The binder covered a mainly helical surface of bacterial ribosome hibernation promoting factor, where aromatic rings, leucines and threonines lay beside arginines and were bordered by largely polar loops. The binder itself was an 83-residue miniprotein. All structures were modeled, and the effects on binding were computed estimates that have not been tested by experiment.

Target sequence: MRVEIRARNIPLTETLRTYAERRVRFALDRLSDRVKEVVVRLEDANGPKGGVDQVCRVALRLEHGRELAIESSDTNLLAAIDRTLERASNAVTRAVGRAQRQDGARLRDAAWQPDEAATLT

Starting binder sequence: SVEEEVKRLARLGMRDGGPEGREAARWGLRLFREIQRELAEADKDDEKQRRLIRQLQEALARIMRERMEVYIRRARRRAAENQ

In silico complex, binder last:
Amino acid sequence: MRVEIRARNIPLTETLRTYAERRVRFALDRLSDRVKEVVVRLEDANGPKGGVDQVCRVALRLEHGRELAIESSDTNLLAAIDRTLERASNAVTRAVGRAQRQDGARLRDAAWQPDEAATLT
Amino acid sequence: SVEEEVKRLARLGMRDGGPEGREAARWGLRLFREIQRELAEADKDDEKQRRLIRQLQEALARIMRERMEVYIRRARRRAAENQ
Repeated sequence: MRVEIRARNIPLTETLRTYAERRVRFALDRLSDRVKEVVVRLEDANGPKGGVDQVCRVALRLEHGRELAIESSDTNLLAAIDRTLERASNAVTRAVGRAQRQDGARLRDAAWQPDEAATLT
Repeated sequence: SVEEEVKRLARLGMRDGGPEGREAARWGLRLFREIQRELAEADKDDEKQRRLIRQLQEALARIMRERMEVYIRRARRRAAENQ
């Protein structure tokens, strides 16, 4: 599982990068064979929304080309990271369950509809 | 202090945490030392940067505690299965 950390308007020190990478791996540890790539984007948005200005965006690329994106905001950057990764873990779990059901349906129909199998990748 | 808790959790992980706990102990101690260095080197007038670094210290202790509990429980279960 490839992990990349990016930041805008936040000092992306080696410490912050290492921390965020470890949080990603802890959150997705049991799903690491289903997730090909994780990109975490951290931003200090300086928003007018009452000082909630720390944004974490997580983009995931799964097996079979499925992609997910989750975003959270908080006044504390590390809380935004934690919440986004918890939501991402739940979203991956749901997406994996859906893919397994589609694989079962594809196997049942494989002898009759090869074109459907090609569209499920 | 955060330093004392990080050191305590690292010792616990080295002793009782199995391979996962030992790796987390080494990673936790290394990361804590890097955070201390960054705080010492930070611009005294950059309050936002200094606040983030202090938040990282506190968050490190919290995540080490959470993960060490998991790794120690796993190591104890494996040891019981091998008895």

In the starting model, binder helix 2 ran from E23, which formed a salt bridge with target R22, through W27, L31 and I35 to E38, which hydrogen-bonded to target T13 and T15. Binder helix 3 began with a salt bridge from K48 to target D44, crossed target L77, L78, L16 and Y19, and reached target R23 and F26. Each step made one change to the running best binder.

The first step, A59->T, was predicted to impair binding. In helix 3, A59 had rested against target Y19 and L78, whereas the threonine variant could not be placed reliably on the target. A branched, partly polar side chain may have fitted poorly in a nonpolar space suited to a methyl group. The starting design remained the running best.

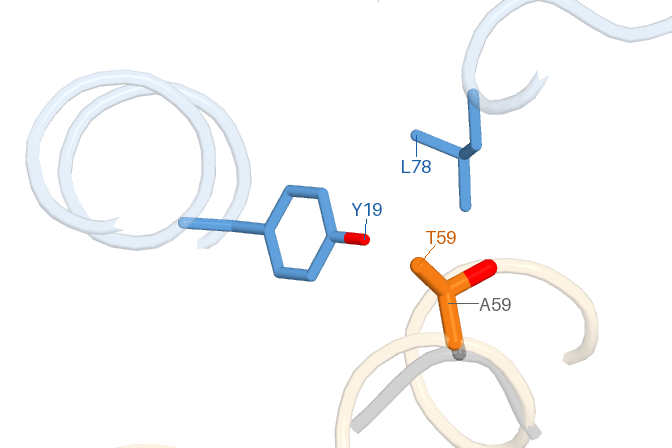
A59->T laid onto the earlier design's pose, with the old side chain in gray, the new one in orange and target Y19 and L78 in blue. Here and below, any dashes link polar atoms that lie close in one sampled model; only those that persist from model to model count as bonds in the text.

With I63->A, the design outperformed the starting sequence in silico and became the running best. The helix 3 isoleucine had contacted target R23 and F26, and alanine retained only R23. Nearby, binder E66 gained a salt bridge to that arginine. Binder L56 shifted from target L16 to T15, and binder E38 lost its hydrogen bond to the backbone of target T15. The smaller side chain may have let the helix settle into a position that favored the new charge pair.

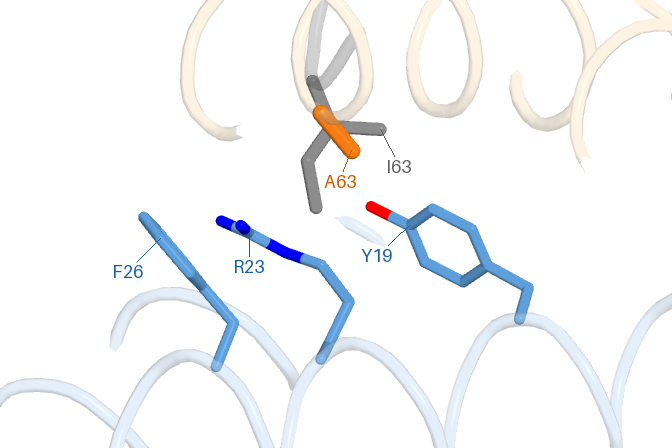
I63->A with target Y19, R23 and F26.

W27->Q gave a far poorer predicted binder and was discarded. In the running best, this helix 2 tryptophan lay against target T18 and R22, but no dependable arrangement emerged with glutamine. An indole offers a broad face to a threonine methyl group and an arginine side chain, which a flexible amide probably could not replace.

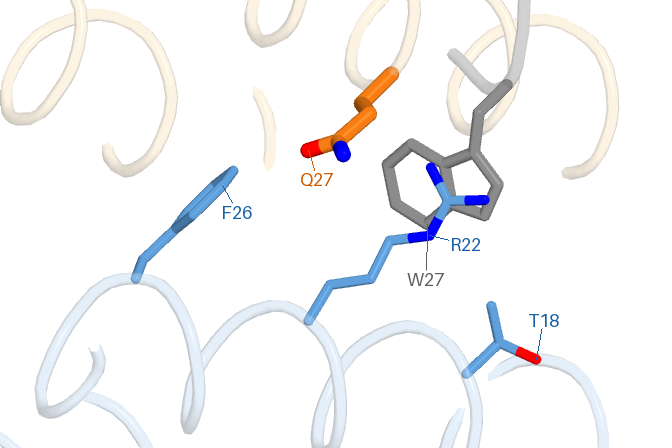
W27->Q beside target T18, R22 and F26.

The next change, E66->Q, was predicted to destabilize the complex markedly, so glutamate stayed. From helix 3, E66 had formed the salt bridge to target R23, and the variant's position on the target was uncertain. Because glutamine has nearly the same shape but no charge, the result suggested that the negative charge itself mattered.

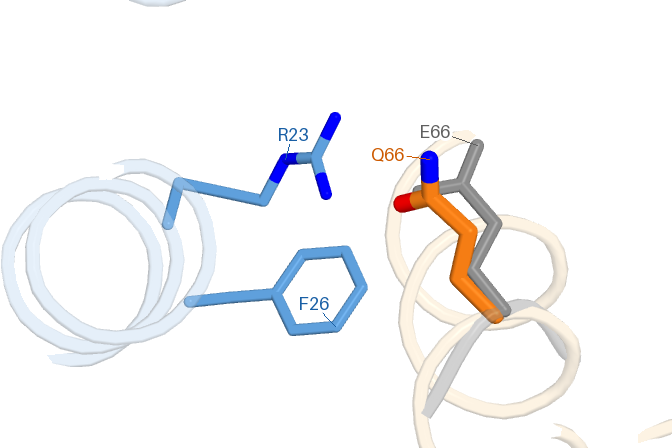
E66->Q laid onto the earlier design's pose, with target R23 and F26.

E34->A was predicted to improve binding greatly and was carried forward alongside A63. Both glutamate and alanine at this helix 2 position only grazed target T15. Elsewhere, binder L56 gained contact with target L78, while binder R74 and R77 came close to the similarly charged target R30. These mixed effects did not readily explain so large a gain. Alanine may have steadied the helix or removed an unpaired charge from the edge of the interface.

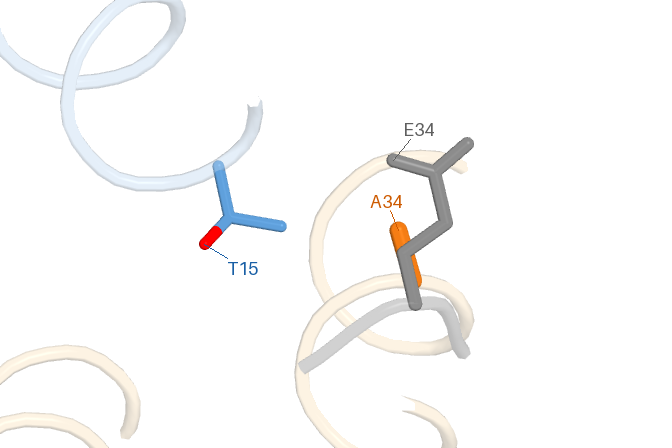
E34->A next to target T15.

The W27->L variant underperformed the running best by a wide margin in silico and was dropped. Where tryptophan had covered target T18 and R22, leucine yielded no well-defined complex. Together with the glutamine result, this suggested that nonpolar character was not enough and that the position needed the size or flat aromatic surface of the indole.

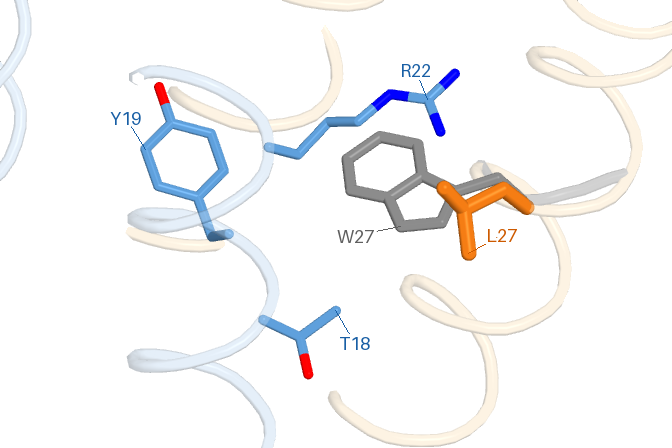
W27->L laid onto the earlier design's pose, with target T18, Y19 and R22.

In the seventh step, L60->Y was predicted to impair binding severely, and leucine was retained. L60, in helix 3, had made only marginal contact with target Y19, and the tyrosine variant had no reliable binding mode. Losing so slight a contact would hardly account for the result. The larger ring and its hydroxyl may instead have crowded the interface or disturbed the binder's own core.

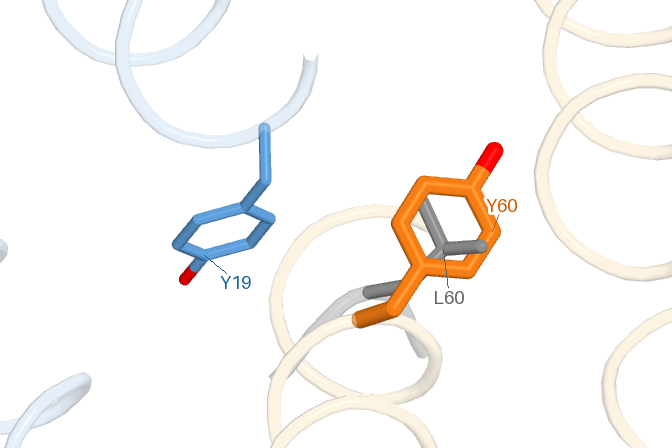
L60->Y with target Y19.

L31->P produced a much poorer predicted binder and was set aside. From helix 2, L31 had nestled among target T15, T18 and Y19, whereas the proline variant's placement was unresolved. Proline lacks the backbone amide hydrogen needed within a helix, so it probably distorted this segment as well as reducing its nonpolar surface.

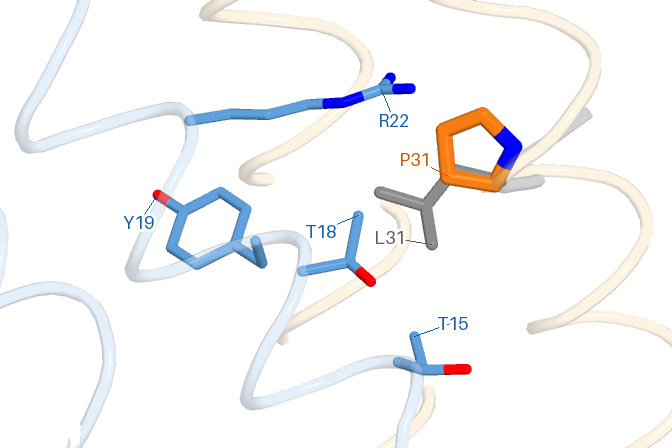
L31->P among target T15, T18, Y19 and R22.

After I35->V, predicted binding was about the same, and the running best kept isoleucine. Either side chain reached from helix 2 to target T15. Both are nonpolar and branched next to the backbone, and the extra carbon of isoleucine appeared to add little.

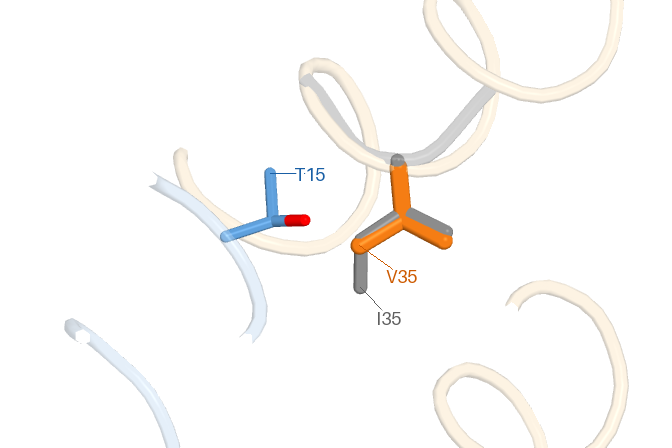
I35->V beside target T15.

L31->Q was predicted to destabilize the complex substantially and was not kept. Glutamine preserved the leucine's contact with target T18 but lost those with T15 and Y19. Binder E38 regained its hydrogen bond to the backbone of target T15, binder L52 met target P11, and binder R74 and R77 no longer approached target R30. These seemingly helpful shifts did not compensate, which pointed to the value of nonpolar packing at binder position 31.

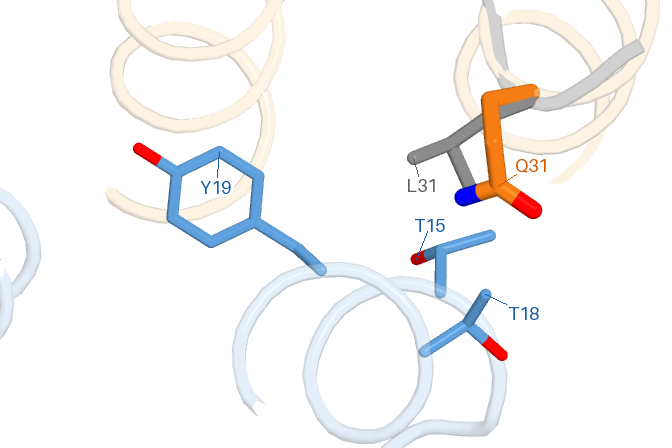
L31->Q with target T15, T18 and Y19.

At the same position, L31->H strongly underperformed in silico, leaving the running best unchanged. The leucine's fit against target T15, T18 and Y19 gave way to a complex too uncertain to interpret. Histidine is flat and polar, and its result agreed with those for proline and glutamine in suggesting a need for an aliphatic side chain compatible with a helix.

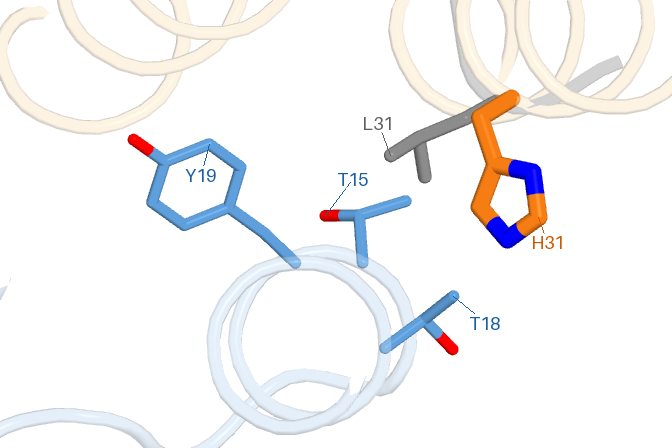
L31->H shown against target T15, T18 and Y19.

The charge reversal E38->R was predicted to impair binding greatly and was rejected. In the running best, E38 of helix 2 hydrogen-bonded to target T15, but the arginine variant found no trustworthy placement. A carboxylate can accept a hydrogen bond from a threonine hydroxyl, whereas arginine is a longer side chain that donates hydrogen bonds and presumably could not fill the same role.

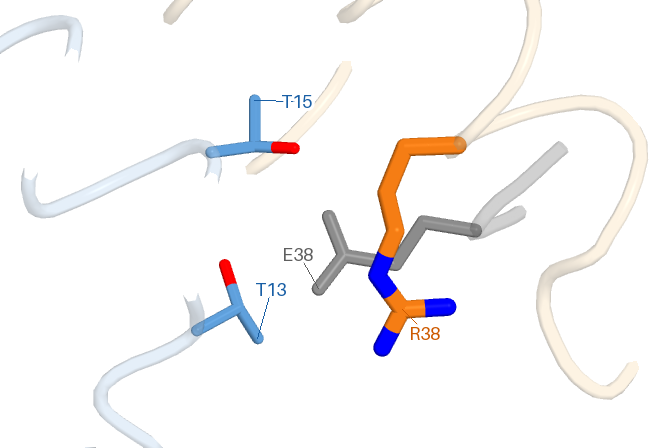
E38->R near target T13 and T15.

R67->F was predicted to stabilize the complex and joined A34 and A63 in the running best. The helix 3 arginine had contacted only target F26, while phenylalanine also reached target R22 and R23. Binder W27 and A63 gained contact with target Y19, binder Y71 formed a hydrogen bond to target R22, and binder R77 was no longer close to target R30. A neutral ring can lie against both another ring and arginine side chains, so it probably suited this basic, aromatic patch better than a positive charge did.

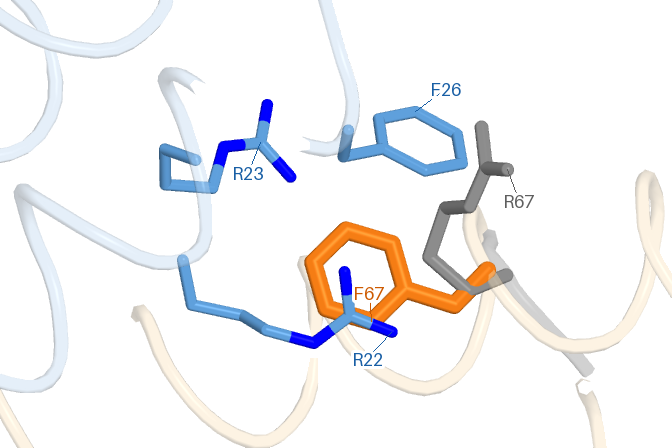
R67->F with target R22, R23 and F26.

The V70->Y variant performed on a par with the running best in silico and was not adopted. Valine and tyrosine at this helix 3 position both leaned on target F26, and in the variant binder R74 was no longer near target R30. Neither the larger ring nor the separation of these charges brought an evident net benefit.

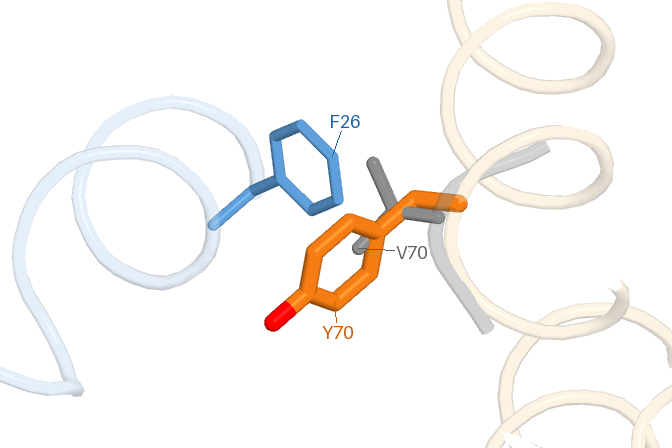
V70->Y beside target F26.

A24->L left the predicted stability of the complex essentially unchanged, so alanine stayed. Both residues only brushed target R22 from helix 2. With leucine, binder W27 lost contact with target Y19, binder A63 with target R23, and binder F67 with target R22. The added bulk gained no firm contact, and the contacts did not explain why those losses were tolerated.

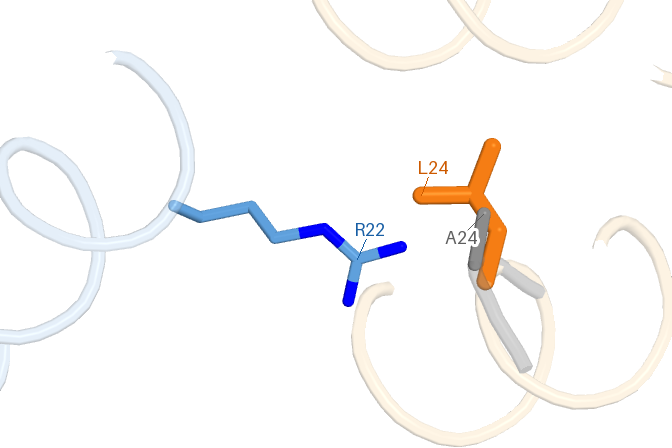
A24->L next to target R22.

R74->N made neither a better nor a poorer predicted binder and was not carried forward. In helix 3, R74 had formed a salt bridge with target D29 while sitting near the positive charge of target R30. Asparagine made no persistent contact with the target, so the loss of an attraction and the relief of a repulsion may have roughly canceled.

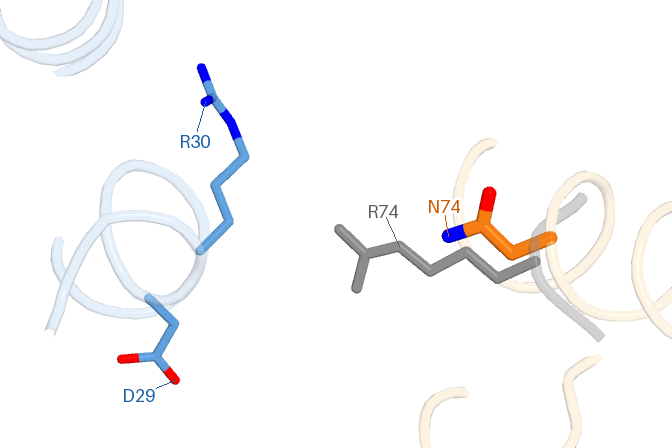
R74->N with target D29 and R30.

The best design overall combined E34->A, I63->A and R67->F. It was a far better predicted binder than the starting design, and its interface was modeled with confidence.

Final binder sequence: SVEEEVKRLARLGMRDGGPEGREAARWGLRLFRAIQRELAEADKDDEKQRRLIRQLQEALARAMREFMEVYIRRARRRAAENQ

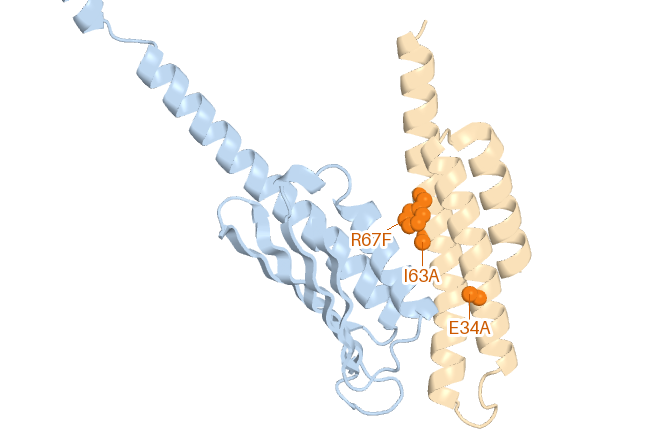
The whole final complex, with the target in pale blue, the binder in pale orange and the side chains that differ from the start as orange spheres.

Taken together, the predictions favored a binder that covered the target helix from T15 to F26 with nonpolar side chains and placed acidic groups at the margins. On binder helix 2, this meant tryptophan at 27 against target T18, Y19 and R22, leucine at 31 against target T15, T18 and Y19, and glutamate at 38 to hydrogen-bond with target T13 and T15. Alanine was preferred to glutamate at binder position 34, and either isoleucine or valine served at 35. On binder helix 3, the models favored small side chains at 59 and 63 near target Y19, leucine at 60, a negative charge at 66 for target R23, and an aromatic ring at 67 among target R22, R23 and F26. Binder positions 24, 70 and 74 each tolerated the one alternative tried. The predictions argued against giving the binder a smaller, nonaromatic residue at 27, a polar residue or proline at 31, more bulk at 59, 60 or 63, a neutral amide at 66, or arginine at 38 or 67.